The starting design is a helical minibinder of 71 residues, set against ribosomal small subunit pseudouridine synthase A from Vibrio parahaemolyticus.

Target sequence: MRLDKYLCDALGATRKQATKIIKSGEVLVDGEVQKSGSFKVPEGGVVEWDGREVGAPGPRYIMLYKPADFVCSHEDGYNPTAFVLLDEPKVENLHFAGRLDVDTTGLVLITDDGQWSHRITSPKHKCKKTYRVWLADAIQPDYVEKFAQGIELRNEREATLPAHLEIVNEAENEVLLTIVEGKYHQVKRMFAALGNKVELLHRERIGDIVLDDTLEPGDYRYLTQEEVDSVWN

Starting design: QREERRREELLRKAEEVYKFYKEKLKELDISEEARRLVEAGLEEYKGKPPRDLVRFYNELYAEYERERRRR

Here is the predicted structure of the unmutated complex.
């Protein structure tokens, strides 16, 4: 790929801006200054601008630890969008591969690869999602069986697909719930149908991708290639 | 010019999150004295990246929740 195109794609720069940056001598490729926009960046080449690495242009695959009160949309309302937490170019081209409610925390995946995100969100593929749930009321003995059999939700034609409930801490009313679908407010509605209430909800896993325990709320990182490839398993 | 636009965009994001949290703090059930101290702390984050404000608010809210449970 030409270096000028690399910067256009990676930084959202115009051709004029990219050419100016390159000719200024601030761009290194594999540690060497390059002043020609026509320079071919080697596959796997490290591009730096002003002492900072410029990531390879798309597709992008991002893990974000979504804090409470941020929304998973480009729409701006009372609550800030989760996209304000990203310091990345061309954020308008990104979308969520599975959304979280405004008050739900945890793992969201963000990408500009529509085929990849479709693999995660399509009901056909039954991608597993694991939530940590803190309930208002005590865990009942029949919850494990009821979630495994499926729960009838108001205004849904069919019961929920089999879900796996693991009791984590009975004293704290804490469970892990794994579901394979994404109906509107599904986890909250499942517990509500059983006469309980979700007090805190935190998604920690999508498929084989686990929220990185080094991230704090509001932090993000790019996925590893292994994580990216795992969605096709 | 491009650096100026990027700096302006980062400041806009930071200001948006700052204003949001300033309004959220009004919803906490705390004394006026405690509120002034919390707001003074929040002012130190003005112009900082949004994630710093998130960390500040999350730590504050965790302490607030612990005190509220004791009531």
């Amino acid at each position: 790929m030409r270096l000028d195109k690399y910067l256009c794609d990676a930084l959202g720069a115009t051709r004029k801006q990219a050419t100016k940056i390159i000719k200024s001598g601030e761009v290194l490729v594999d540690g060497e200054v390059q002043k020609s926009g026509s320079f071919k960046v080697p596959e796997g080449g490290v591009v730096e601008w002003d002492g900072r690495e410029v990531g390879a242009p798309g597709p992008r695959y991002i893990m974000l630890y979504k804090p409470a009160d941020f929304v998973c949309s480009h729409e701006d309302g009372y609550n800030p969008t989760a996209f304000v937490l990203l310091d990345e170019p061309k954020v308008e081209n990104l979308h969520f591969a599975g959304r979280l409610d405004v008050d739900t925390t945890g793992l969201v995946l963000i990408t500009d690869d529509g085929q990849w995100s479709h693999r995660i969100t399509s009901p056909k593929h039954k991608c597993k999602k694991t939530y940590r749930v803190w309930l208002a009321d005590a865990i009942q003995p029949d919850y494990v069986e009821k979630f495994a059999q499926g729960i009838e939700l108001r205004n849904e034609r069919e019961a929920t697909l089999p879900a796996h409930l693991e009791i984590v801490n009975e004293a704290e009313n804490e469970v892990l719930l794994t579901i394979v679908e994404g109906k509107y407010h599904q986890v909250k509605r499942m517990f509500a149908a059983l006469g309980n209430k979700v007090e805190l909800l935190h998604r920690e896993r999508i498929g084989d991708i686990v929220l990185d325990d080094t991230l704090e709320p509001g932090d993000y990182r790019y996925l590893t290639q292994e994580e990216v490839d795992s969605v096709w398993n | 010019q491009r650096e100026e636009r990027r700096r302006e965009e980062l400041l806009r994001k930071a200001e948006e999150v700052y204003k949001f949290y300033k309004e959220k703090l009004k919803e906490l059930d705390i004394s006026e004295e405690a509120r002034r101290l919390v707001e003074a702390g929040l002012e130190e984050y003005k112009g900082k990246p949004p994630r710093d404000l998130v960390r500040f608010y999350n730590e504050l809210y965790a302490e607030y929740e612990r005190e509220r449970r004791r009531r």

On the binder's first helix, Lys13, Val17 and Phe20 rest against target residues including Val84, Phe70 and Pro80, flanked by salt bridges from Arg6 to target Asp87 and Lys24 to target Asp69. On its third helix, Val54 meets a nonpolar patch and Arg55 pairs with target Glu216 and Asp219. All structures and binding changes here are a model's predictions, not observations. Each design modifies the reference, the best binder so far.

What follows from Val38→Ala, in helix 2 with no lasting target contact, and Arg51→Lys, in helix 3 where arginine grazes target Leu85, Gly218 and Asp219? This is a slightly better predicted binder and becomes the reference. Lys51 brushes target Pro217, Gly218 and Asp219, and binder Arg6 gains a hydrogen bond to the backbone of target Asp87. Neither change can be credited alone.

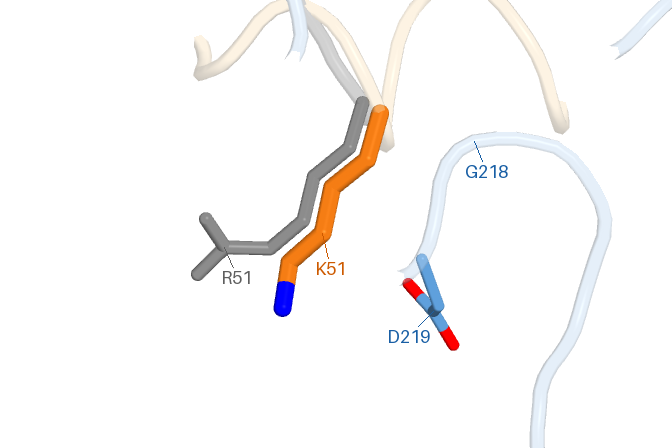
Arg51→Lys near Gly218 and Asp219, with the old side chain gray, the new one orange and target residues blue. Dashes in these pictures mark polar contacts in a single prediction; some don't hold up in repeat predictions, and the text doesn't count them.

What about Lys24→Met, at the bridge to target Asp69, with Tyr57→Trp, at a noncontacting position in helix 3? The pair is predicted to be harmless, and the reference stands. Met24 lies against Asp69, Trp57 skims it, and binder Tyr21 meets target Phe70. Added packing may offset losing the bridge and binder Glu27's hydrogen bond to target Tyr78.

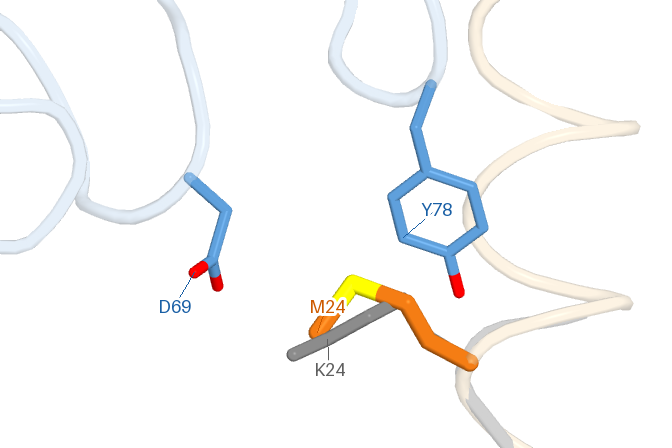
Lys24→Met beside target Asp69 and Tyr78.

Do Lys26→Arg in helix 1 and Ala62→Glu in helix 3, both replacing noncontacting residues, matter? The design is about as likely to bind, by the model, and is not kept. Neither new side chain engages the target, which probably explains this.

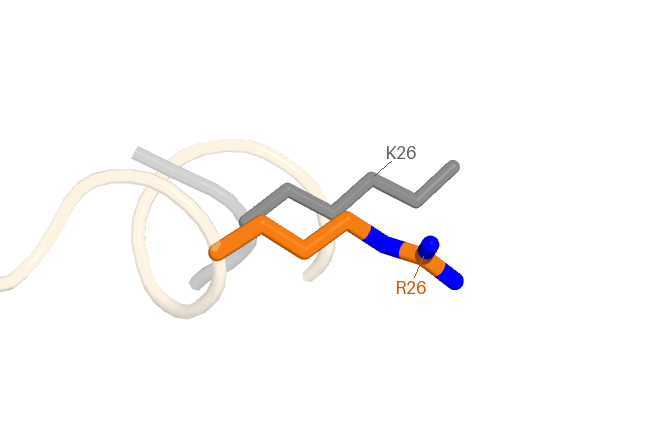
Lys26→Arg, with no target residue close enough to draw.

How do Lys51→Leu and Arg55→His fare, where lysine skims the target's Pro217–Asp219 stretch and arginine bridges to target Glu216? The result is a much poorer predicted binder and is dropped. Leu51 packs against target Gly218 and Asp219, and His55 hydrogen-bonds to Asp219, but the bridge goes, as does binder Lys13's bond to the target backbone. Removing two positive charges beside acidic residues is a plausible cause.

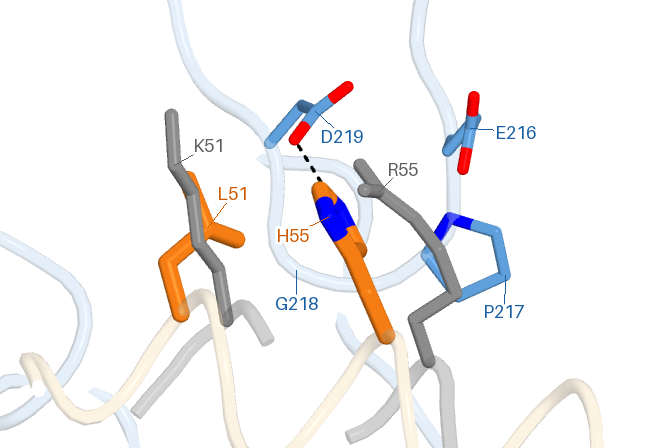
Lys51→Leu and Arg55→His beside target Glu216, Pro217, Gly218 and Asp219.

Binder Lys13 touches target Val84 and hydrogen-bonds to the backbone of target Leu86, while Lys24 pairs with target Asp69. What do Lys13→Val and Lys24→Ile do? Together they are predicted to be very harmful, and both lysines stay. The model cannot place this binder reliably. Short, branched hydrocarbons can make neither polar link, which may be why.

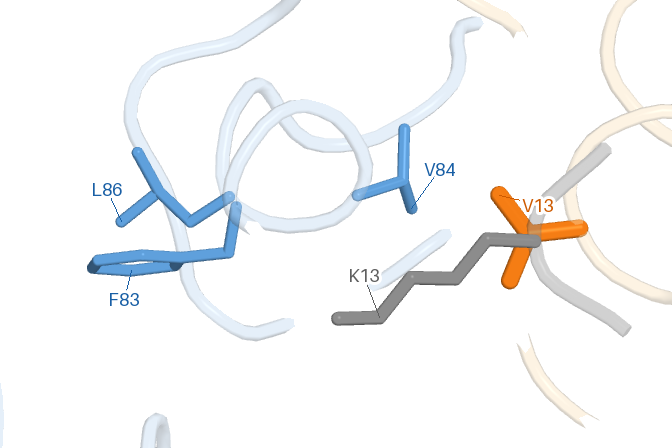
Lys13→Val near target Phe83, Val84 and Leu86.

What happens with Glu16→Leu, in helix 1 near the like-charged target Asp76, and Val54→Gln, where valine sits against target Pro67, Phe70 and Pro217? The design is far less likely to bind, by the model, and is set aside. Leu16 reaches target Pro80, while Gln54 keeps Pro67 and Phe70 but loses Pro217. A polar amide may suit this nonpolar patch badly, though its effect is not isolated.

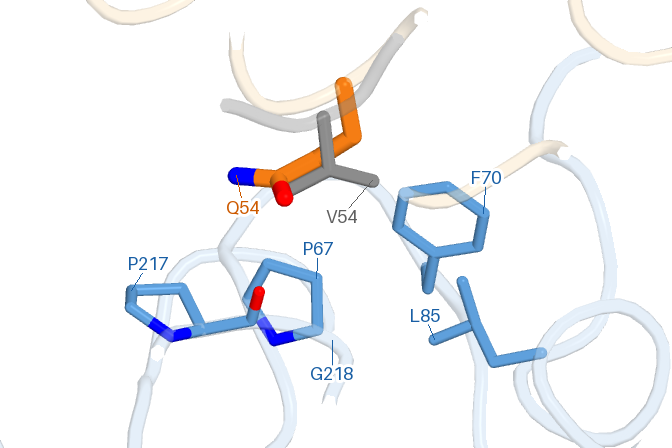
Val54→Gln among target residues including Pro67, Phe70 and Pro217.

In helix 1, binder Leu10 lies against target Asp87. What does Leu10→Arg bring? It gives a better predicted binder, the new reference. Arg10 keeps the packing and adds a salt bridge to Asp87, although binder Arg6 loses its bond to that residue's backbone. Arginine's long stem and positive tip likely suit an acidic neighbor better than leucine does. Binder Lys51 also settles against target Gly218.

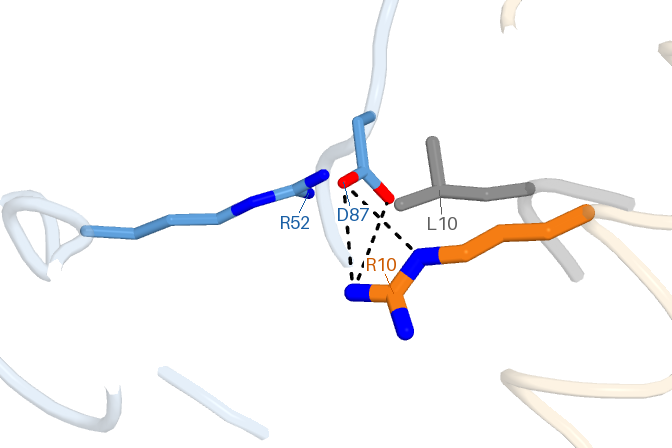
Leu10→Arg with target Arg52 and Asp87.

What comes of Glu16→Gln, near target Asp76, with Leu60→Phe, off the interface in helix 3? The changes are predicted to be harmless but are not adopted. Gln16 hydrogen-bonds to Asp76, and Phe60 stays out of contact. Binder Lys51 loses its packing with target Gly218 and a salt bridge it makes to target Asp219 in the reference, perhaps cancelling any gain.

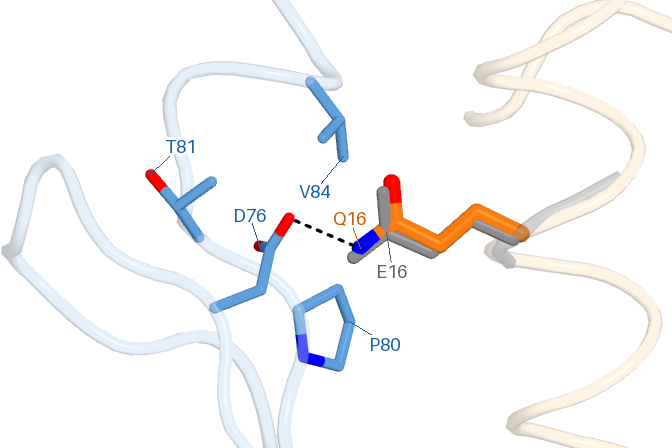
Glu16→Gln near target Asp76, Pro80, Thr81 and Val84.

And Glu16→Gln alone, beside that same aspartate? It is about as likely to bind, by the model, so Glu16 remains. The same hydrogen bond forms and the same Lys51 contacts disappear. The neighboring negative charges apparently cost little overall.

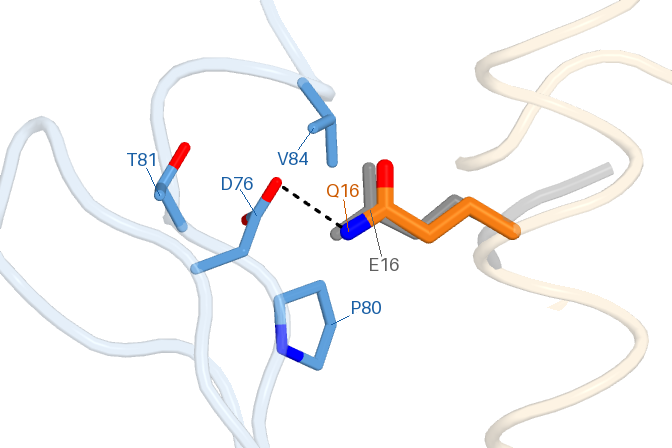
The single change Glu16→Gln, with target Asp76, Pro80, Thr81 and Val84.

How does Lys48→Leu fare, in a binder loop without stable target contact? It is an equally good predicted binder, roughly, and is not retained. Leu48 also stays clear of the target. New contacts from the start of helix 1 to target Arg52 and Glu53 may balance the loss of binder Arg55's bridge.

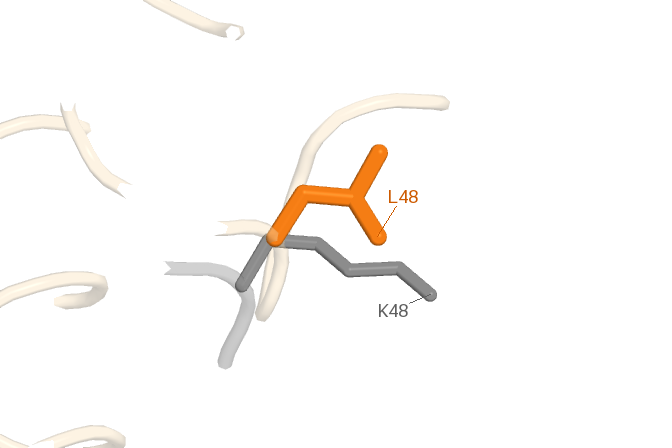
Lys48→Leu, with no target residue in drawing range.

What of Glu16→Tyr, near target Asp76, combined with Val17→Lys, where valine rests on target Phe70? This is a far poorer predicted binder and is discarded. No dependable bound arrangement emerges, so contacts cannot explain it. A charge against Phe70's ring could be costly, but the bulky tyrosine may contribute too.

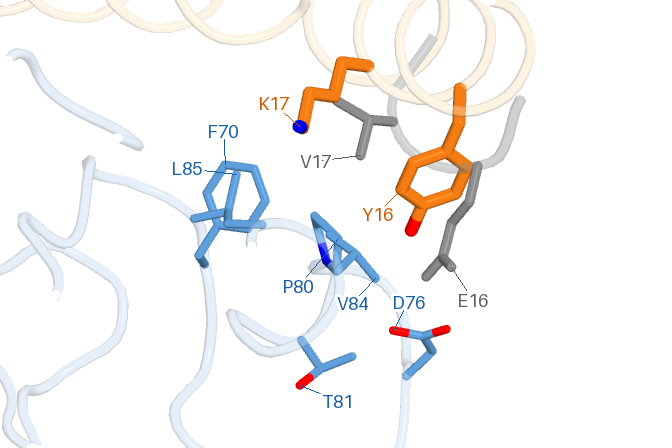
Glu16→Tyr and Val17→Lys facing target residues including Phe70, Asp76 and Pro80.

Binder Glu27, in helix 1, hydrogen-bonds to target Tyr78. What is the effect of Glu27→Val? It is predicted to be harmless, leaving the reference unchanged. Valine makes no lasting target contact, suggesting that this hydrogen bond is dispensable.

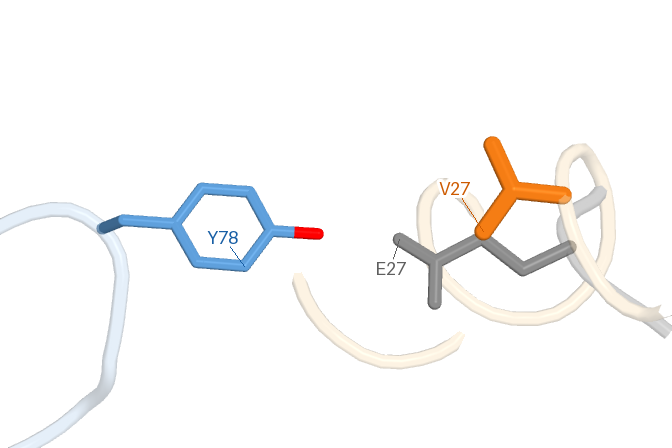
Glu27→Val beside target Tyr78.

What does Ala62→Glu do alone, replacing an alanine off the interface? The design is about as likely to bind, by the model, and alanine stays. Contacts shift elsewhere, but Glu62 finds no target partner, consistent with its earlier showing.

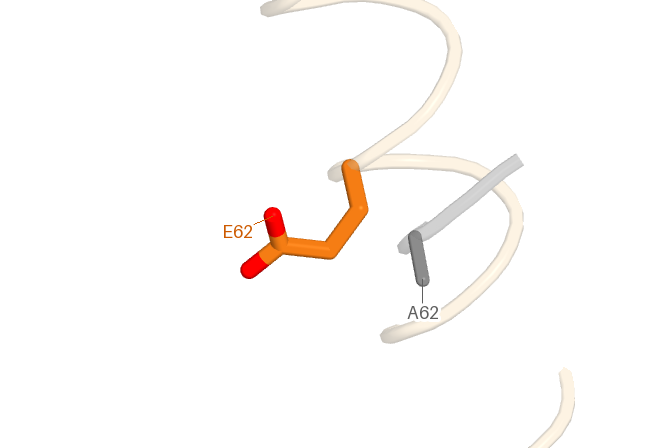
Ala62→Glu, with no target residue near enough to show.

How about Ala14→Ser and Lys22→Leu in helix 1, with Glu44→Lys in helix 2, where none of the old residues holds a target contact? The combination is predicted to be slightly helpful and is kept. The new residues do not engage the target either, so contacts leave the gain unexplained, and no one change can claim it.

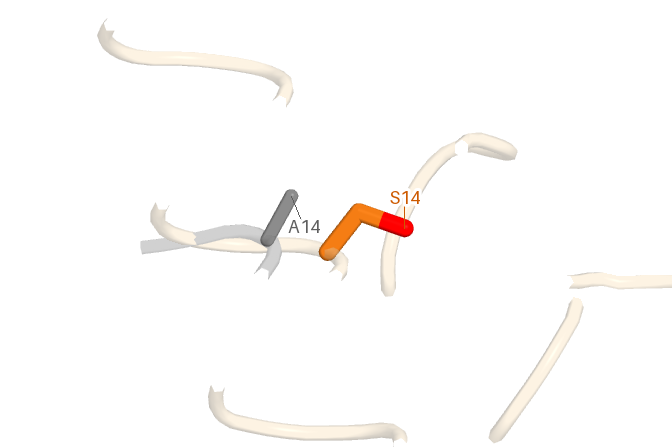
Ala14→Ser, with no target residue close enough to appear.

This last design is the best overall and a far better predicted binder than the start. It carries Leu10→Arg, Ala14→Ser, Lys22→Leu, Val38→Ala, Glu44→Lys and Arg51→Lys.

Final design: QREERRREERLRKSEEVYKFYLEKLKELDISEEARRLAEAGLEKYKGKPPKDLVRFYNELYAEYERERRRR

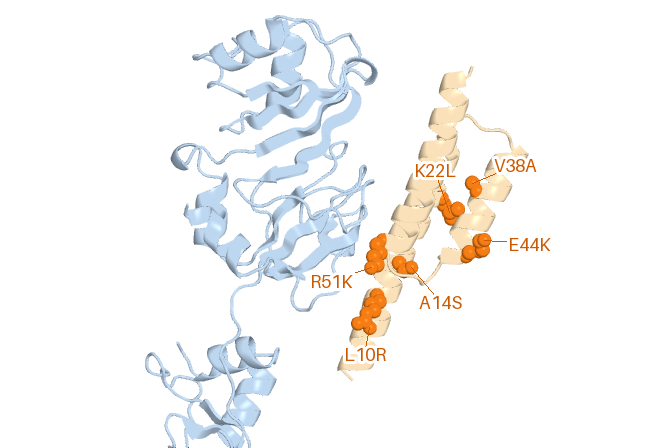
The final complex, with the target pale blue, the binder pale orange and side chains that differ from the start as orange spheres.

The predictions favor a nonpolar center bordered by positive charges. In the center, binder Val17 and Val54 cover target Phe70, Val54 also meets target Pro67 and Pro217, and the aromatic Phe20 lies against target Asp69, Tyr78, Asn79 and Pro80. Around it, binder Arg6 and Arg10 pair with target Asp87, Lys24 with Asp69, Lys51 with Asp219 and Arg55 with Glu216, while the long Lys13 reaches the backbone of target Leu86. Arg10 has the clearest support, since it improves predicted binding on its own.

The predictions argue against stripping the charges from binder positions 13 and 24 together, or 51 and 55 together, and probably against polar or charged side chains at 17 and 54, though all these warnings rest on paired changes. Gln16, Val27 and most changes away from the interface make little predicted difference.